The target is the nuclear transport factor 2 family protein from Dielma fastidiosa.

Target sequence: MIEEFLNNFYDCLHFSQNEAFPAERFASLFAEHAVLIEHQPHGFQTLSAAEFIASMNAYQAEMIGTFHERQTNFQVSEEAGVLIVDSDYEKQINDQHFTGTNHMILTEIQGQLKIISIVF

Starting minibinder sequence: LTKEQVKRAVELFEKVQDIEGIDELADKGMDLLLDNGVIEEKYREPVKAIFLFMLPFGFPVVAISMLAYLDAVRAKENK

None of these binders was made or assayed; their structures and binding effects alike are predictions.

## Round 1: Positions 46 and 73

With Pro46Ile in helix 3 and Val73His in helix 4, the binder greatly underperforms the starting design, the first baseline, in silico. Ile46 rests against target Ala80, as the proline does. His73 turns a marginal contact with target Thr107 into packing and a hydrogen bond, but binder Tyr69 loses its own contact with that threonine. The histidine may compete with the tyrosine, although either swap could be responsible. Neither is kept.

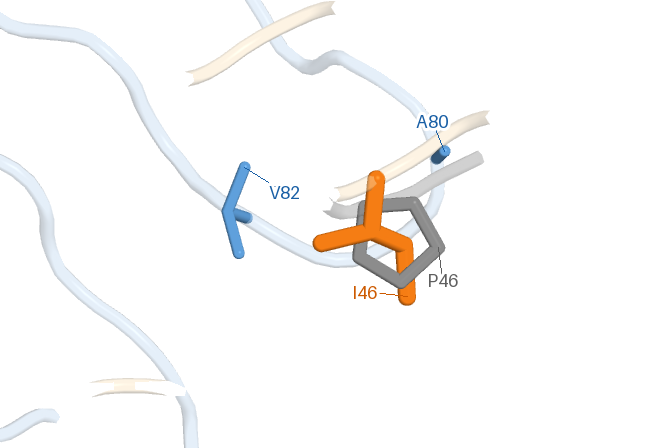
Pro46Ile beside target Ala80 and Val82, with the old side chain in gray, the new one in orange and target residues in blue. Dashes in these pictures mark polar contacts in a single prediction; the description keeps to bonds found in a majority of the models.

## Round 2: Positions 68 and 71

The modelled interface deteriorates sharply when helix 4 takes Ala68Lys and Asp71Leu. In the baseline, binder Ala68 lightly touches target His33, Val35 and Ile116, and binder Asp71 just reaches the same histidine. The variant cannot be placed reliably on the target, so its contacts are unknown. A long, charged lysine plausibly fits poorly into the partly hydrophobic space around the alanine.

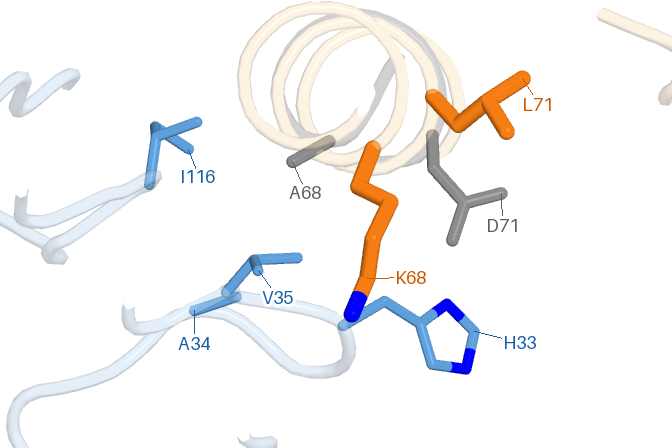
Ala68Lys and Asp71Leu, laid onto the baseline pose, near target His33, Val35 and Ile116.

## Round 3: Positions 53 and 76

Phe53Lys in helix 3, paired with Lys76Glu in helix 4, outperforms the baseline in silico, and both swaps are carried forward. Binder Phe53 lies against target Ile84, Asp86, His103 and Ile105. The lysine gives up the histidine but keeps both isoleucines and forms a salt bridge with Asp86. Its hydrocarbon stem and charged tip seem well matched to this mixed patch. Binder residue 76 meanwhile shifts from target Ile109 to Gln110, and may share in the gain.

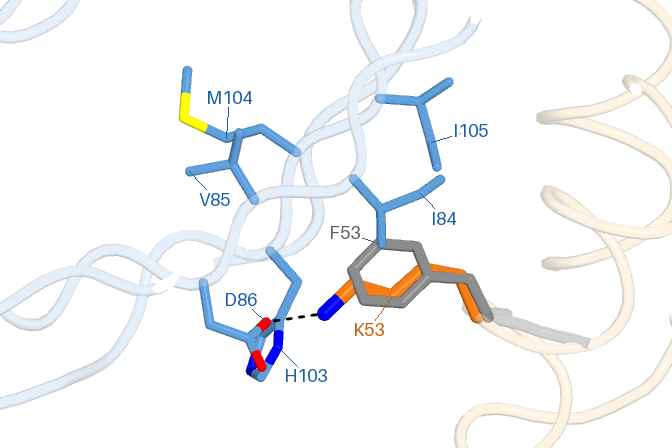
Phe53Lys among target Ile84, Asp86, His103 and Ile105.

## Round 4: Positions 57 and 76

Combining Phe57Ile and Glu76His gives a variant that underperforms in silico by a wide margin. In helix 3, binder Phe57 spans target His103 and Val119, whereas the smaller isoleucine reaches only His103. His76 adds target Ile109 to the existing Gln110 contact, but binder Ile64 separates from target Phe44. Losing the ring's broad coverage of the target's sheet is a likely cause, though the pairing prevents a firm assignment.

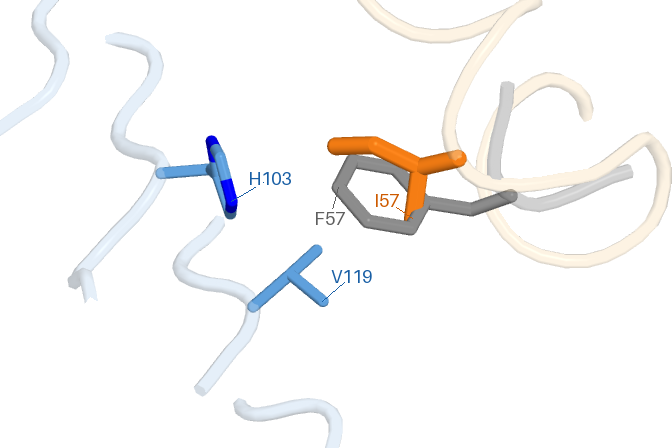
Phe57Ile with target His103 and Val119.

## Round 5: Positions 45 and 53

Glu45Tyr and Lys53Asn, both in helix 3, leave the modelled interface about level with the baseline and are not adopted. Binder residue 45 only grazes target Ala80 in either form. Asn53 retains target Ile84 but loses Ile105 and the salt bridge to Asp86. Elsewhere, binder Leu1 and Tyr69 gain packing against target Val35 and Ile116, respectively. These additions may compensate, or the salt bridge may be dispensable if the position stays polar.

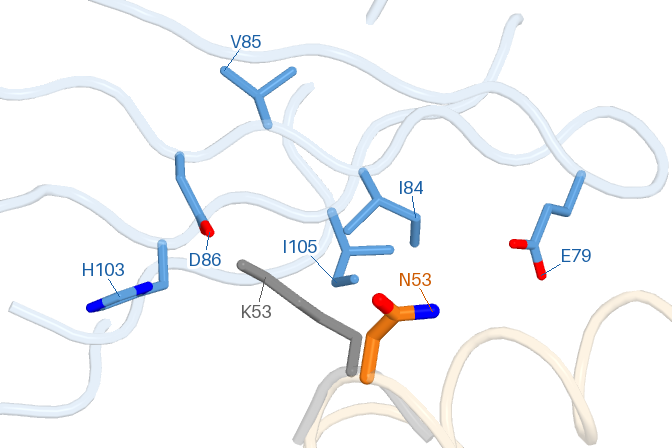
Lys53Asn near target Ile84, Asp86 and Ile105.

## Round 6: Positions 49 and 69

Under Ala49Tyr in helix 3 and Tyr69Met in helix 4, the modelled interface deteriorates severely. Where binder Ala49 meets only target Glu79, the tyrosine also packs against Glu78, Val82 and Ile84 and hydrogen-bonds to Ser77 and the backbone of Ser77 and Glu78. Met69, however, abandons target Val82 and Thr107 and merely brushes Ile116.

Binder Ile64 gains target Ile37, but binder Lys53 loses its salt bridge and target Ile105, and binder Met54 loses target Val119. The bulk at position 49 may displace helix 3, or the missing ring at 69 may loosen the fit.

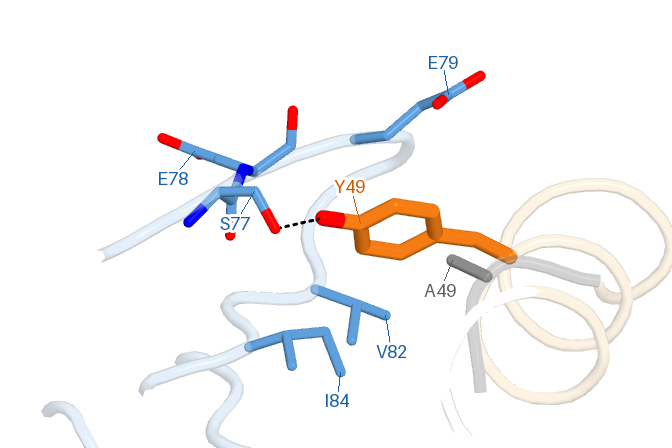
Ala49Tyr with target Ser77, Glu78, Glu79, Val82 and Ile84.

## Round 7: Position 68

Ala68Tyr alone underperforms heavily in silico. The ring makes fuller contact with target His33 and Val35 than the alanine does, while further along helix 4, binder Glu76 comes away from target Gln110. Together with round 2, this suggests that the helix lies too close to the target here to accommodate a large side chain.

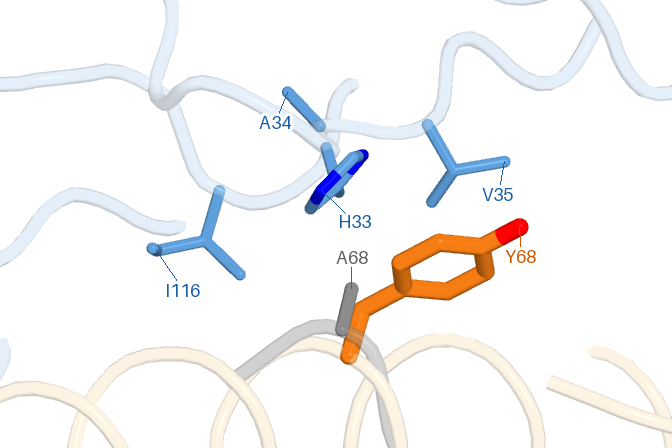
Ala68Tyr beside target His33, Val35 and Ile116.

## Round 8: Positions 50 and 69

The variant carrying Ile50Ala and Tyr69Phe underperforms the baseline in silico. Binder Ile50, in helix 3, packs against target Ile105, which alanine can scarcely reach. Phe69 preserves the tyrosine's contacts with target Val82 and Thr107, and binder Lys53 gains a hydrogen bond to the backbone of target Val85. The lost hydrophobic packing at position 50 is therefore the more probable cause.

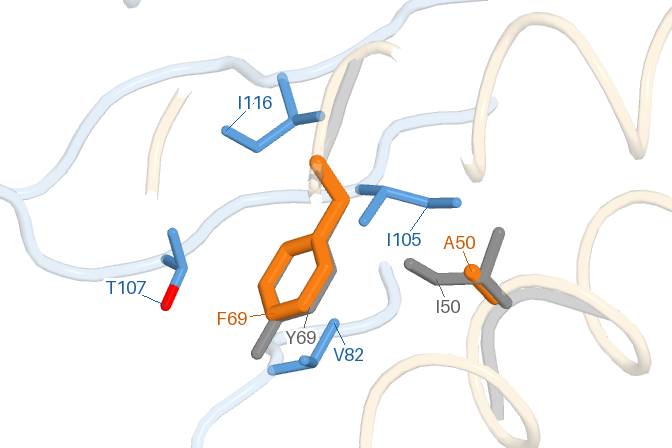
Ile50Ala and Tyr69Phe with target Val82, Ile105, Thr107 and Ile116.

## Round 9: Position 61

With Val61Trp in helix 4, the modelled interface deteriorates. Tryptophan keeps the valine's contacts with target Ile37 and Phe44 and extends to Thr46. However, binder Pro60 and Ile64 both lose target Phe44, and binder Glu45 comes close to the like charge of target Glu79. The large indole appears to win its extra contact by disturbing the fit elsewhere.

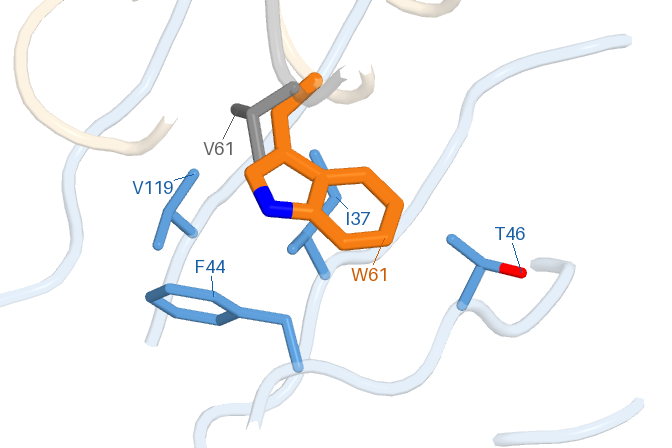
Val61Trp near target Ile37, Phe44 and Thr46.

## Round 10: Position 53

The single swap Lys53Leu underperforms in silico. Leucine covers target Ile84 and Ile105 as lysine does, but cannot form the salt bridge with Asp86. Since asparagine is tolerated in round 5, albeit alongside another swap, the consistent reading is that this target carboxylate prefers a polar neighbor to a purely hydrophobic one.

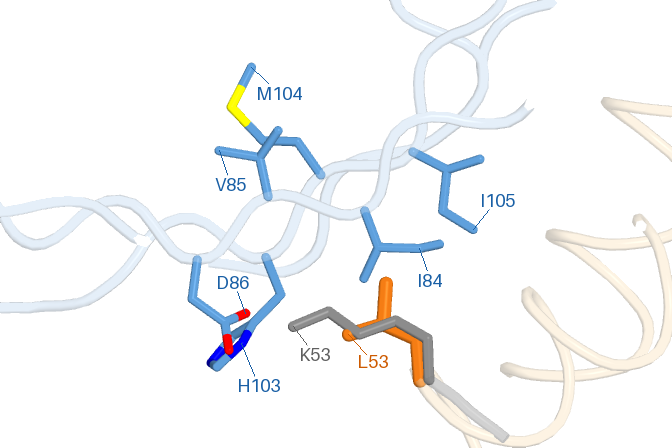
Lys53Leu among target Ile84, Asp86 and Ile105.

## Round 11: Positions 69 and 72

Tyr69Phe with Ala72Val performs on a par with the baseline in silico, and neither is retained. Phe69 stays on target Val82 and exchanges Thr107 for Ile116. One turn along helix 4, Val72 firms up the alanine's faint contacts with target Ala31 and Ile109, while binder Glu76 loses target Gln110. These modest gains and losses may cancel.

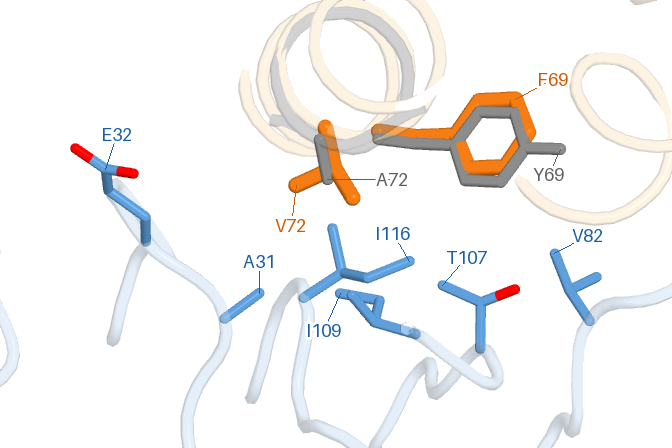
Tyr69Phe and Ala72Val with target Ala31, Val82, Thr107, Ile109 and Ile116.

## Round 12: Positions 64 and 79

Ile64Val in helix 4 and Lys79Gln at the C-terminus improve the modelled interface, and both enter the baseline. Val64 keeps target Val35 and contacts Ile37 in place of Phe44. Binder Phe57 gains target Phe44 as binder Pro60 leaves it, binder Ala68 settles onto target Val35, and binder Asp71 hydrogen-bonds to target His33. Residue 79 only skims target Gln110 before and after, so the rearrangement suggests that the smaller valine lets helix 4 seat more closely.

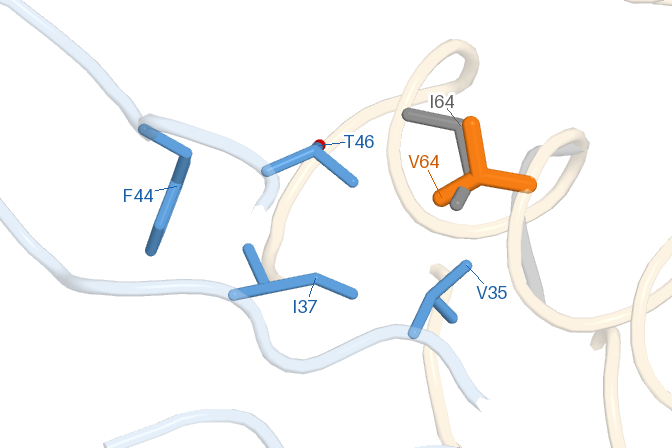
Ile64Val beside target Val35, Ile37 and Phe44.

## Round 13: Position 79

Gln79Tyr underperforms the new baseline in silico. The binder's terminal glutamine has a glancing contact with target Gln110, and the tyrosine finds no lasting partner on the target. So small a change in contacts does not explain the result.

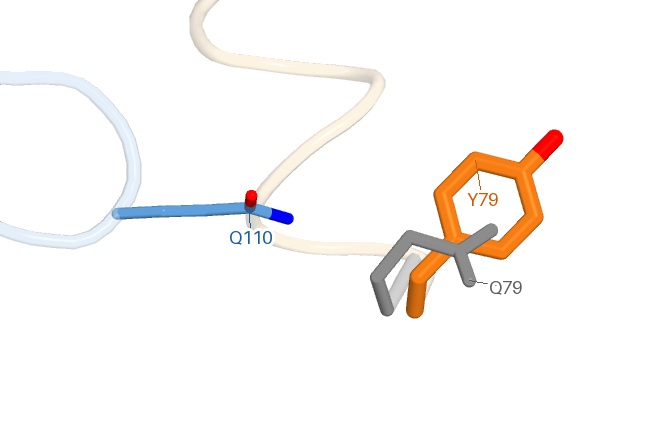
Gln79Tyr with target Gln110.

## Round 14: Position 1

Leu1Met, at the binder's N-terminus, outperforms the baseline in silico and is carried forward. Leucine lightly touches target His33 and Val35, whereas methionine brushes only Val35. The hydrogen bond between binder Asp71 and target His33 also disappears, so the contacts offer no clear reason for the gain.

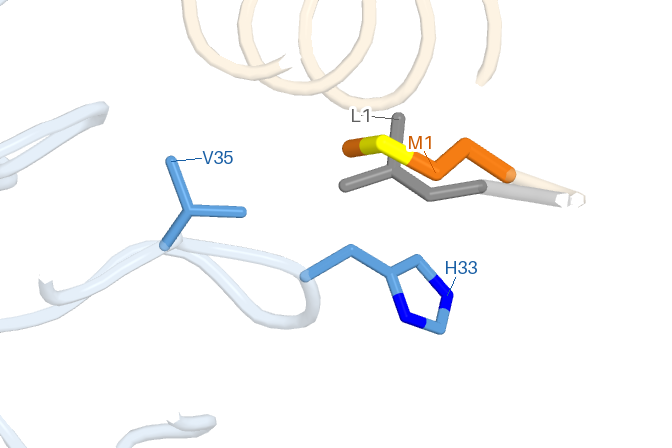
Leu1Met near target His33 and Val35.

## Round 15: Position 79

Gln79Lys, which restores the starting residue, roughly matches the baseline in silico, and glutamine stays. In this baseline the glutamine has no persistent target contact. Lysine just reaches target Gln110, while binder Glu76 loses a hydrogen bond that it now makes to that residue's backbone. The neutral reversal supports Ile64Val as the main source of the gain in round 12.

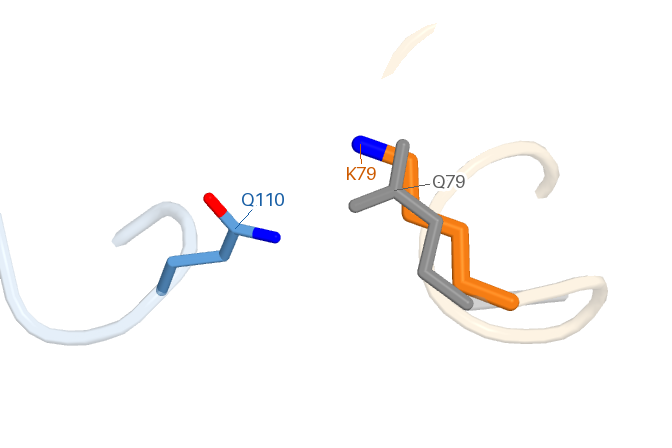
Gln79Lys with target Gln110.

## Round 16: Positions 54 and 69

With Met54Leu and Tyr69Phe, the modelled interface neither improves nor deteriorates appreciably, and the baseline stands. Binder Met54, in helix 3, packs against target Ile105 and Val119. The shorter leucine only grazes these and Ser117, and binder Lys53 also loses target Ile105. Phe69 holds target Val82 and Thr107 and adds Ile116, perhaps offsetting the looser packing. The tyrosine hydroxyl again seems unnecessary.

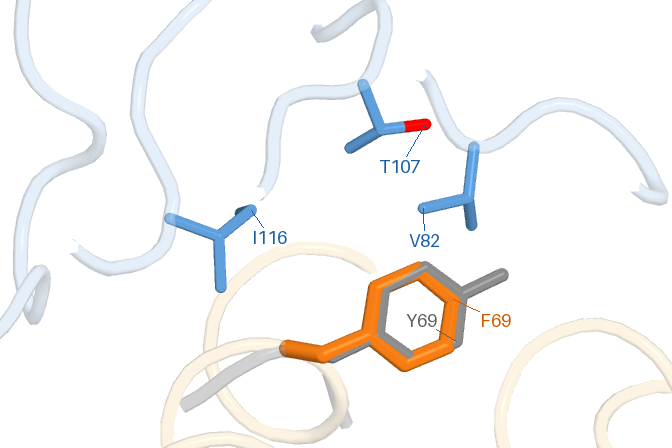
Tyr69Phe among target Val82, Thr107 and Ile116.

## Round 17: Positions 21 and 76

Gly21Asp and Glu76Ala together make little difference in silico and are set aside. Binder residue 21 lies in a loop with no stable target contact in either form. Glu76 packs against target Ile109 and Gln110 and hydrogen-bonds to the latter's backbone, whereas alanine keeps only a faint touch on Ile109. Unless the loop swap compensates, these peripheral contacts add little to predicted binding.

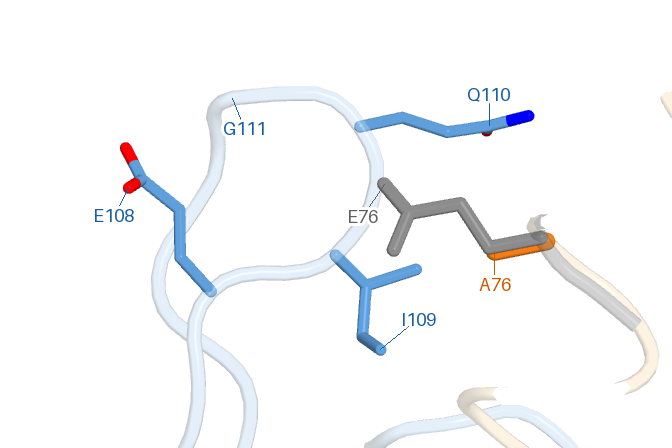
Glu76Ala beside target Ile109 and Gln110.

## Round 18: Positions 64 and 71

Val64Leu and Asp71His cause a large deterioration of the modelled interface. Leu64 retains target Val35 but loses Ile37, and His71 packs against target His33, which the aspartate hardly reaches. Between them, binder Ala68 shifts from target Val35 to Ile116. Either larger side chain could undo the close seating of helix 4 inferred in round 12.

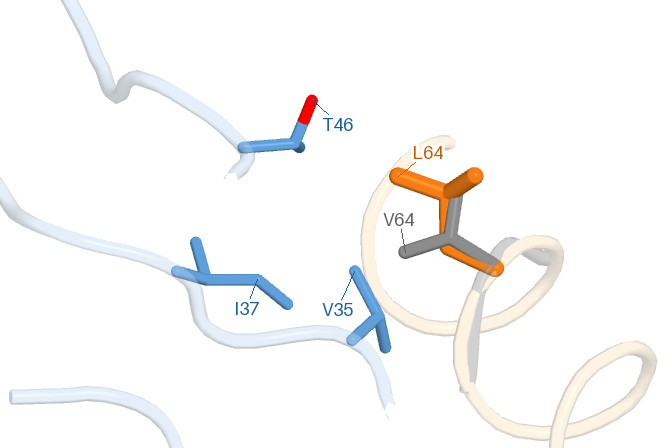
Val64Leu with target Val35, Ile37 and Thr46.

## Round 19: Positions 49 and 72

The pair Ala49Gly and Ala72Trp strongly underperforms in silico and is discarded. Glycine gives up most of the alanine's contact with target Glu79 and may also destabilize helix 3. Trp72 keeps target Ile109 and adds Thr107, but binder Tyr69 moves from that threonine to target Ile116. Binder Glu76 loses both target Ile109 and its hydrogen bond to Gln110. As in round 1, crowding near the tyrosine is a possible cause that the paired swaps leave unproven.

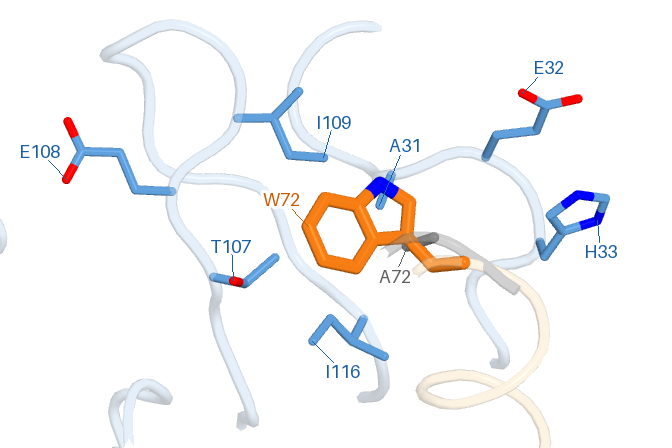
Ala72Trp near target Thr107, Ile109 and Ile116.

## The resulting design and the target's preferences

The best design of the series is the baseline set in round 14, which far outperforms the start in silico and has a confidently predicted interface. It carries Leu1Met, Phe53Lys, Ile64Val, Lys76Glu and Lys79Gln.

Final sequence: MTKEQVKRAVELFEKVQDIEGIDELADKGMDLLLDNGVIEEKYREPVKAIFLKMLPFGFPVVAVSMLAYLDAVRAEENQ

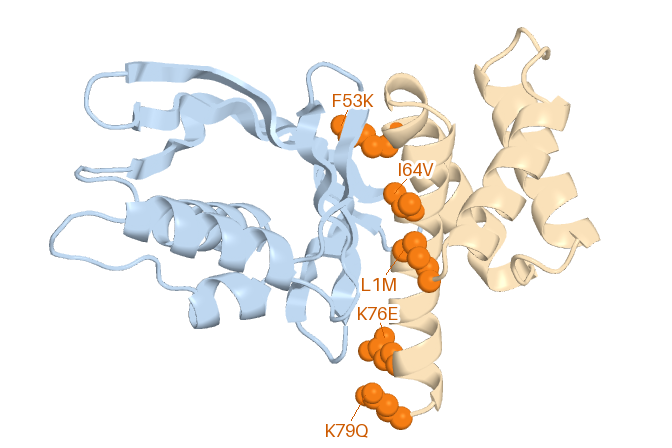
The final complex, with the target in pale blue, the binder in pale orange and side chains that differ from the start as orange spheres.

The predictions favor two helices lying closely against the target's largely hydrophobic strands. On binder helix 3, this means substantial nonpolar side chains at 50 and 54 over target Ile105 and Val119, and an aromatic ring at 57 across target Phe44, His103 and Val119. Position 53 is best kept polar, with lysine able both to pack and to pair with target Asp86. Binder Pro46 and Ala49 complete this edge against target Ala80 and Glu79.

On helix 4, the models favor compact valines at 61 and 64 against target Val35, Ile37 and Phe44, alanine at 68, tyrosine or phenylalanine at 69 over target Val82, and alanine or valine at 72 beside target Ile109. Binder Ser65 hydrogen-bonds to target Ser117 but is never varied. Position 76 appears more permissive, and methionine is preferred to leucine at position 1 for reasons the contacts do not reveal.

The predictions disfavor leucine at binder position 53, bulky rings at 61 and 68, and tyrosine at 79. Less certainly, since the evidence comes from paired swaps, they also disfavor trimming 50 or 57, removing the ring at 69, lengthening 64, and placing large residues at 49, 72 or 73. Against this target, extra contacts from a larger side chain often come at the expense of its neighbors, and the modelled interface fares better when both helices keep their close fit.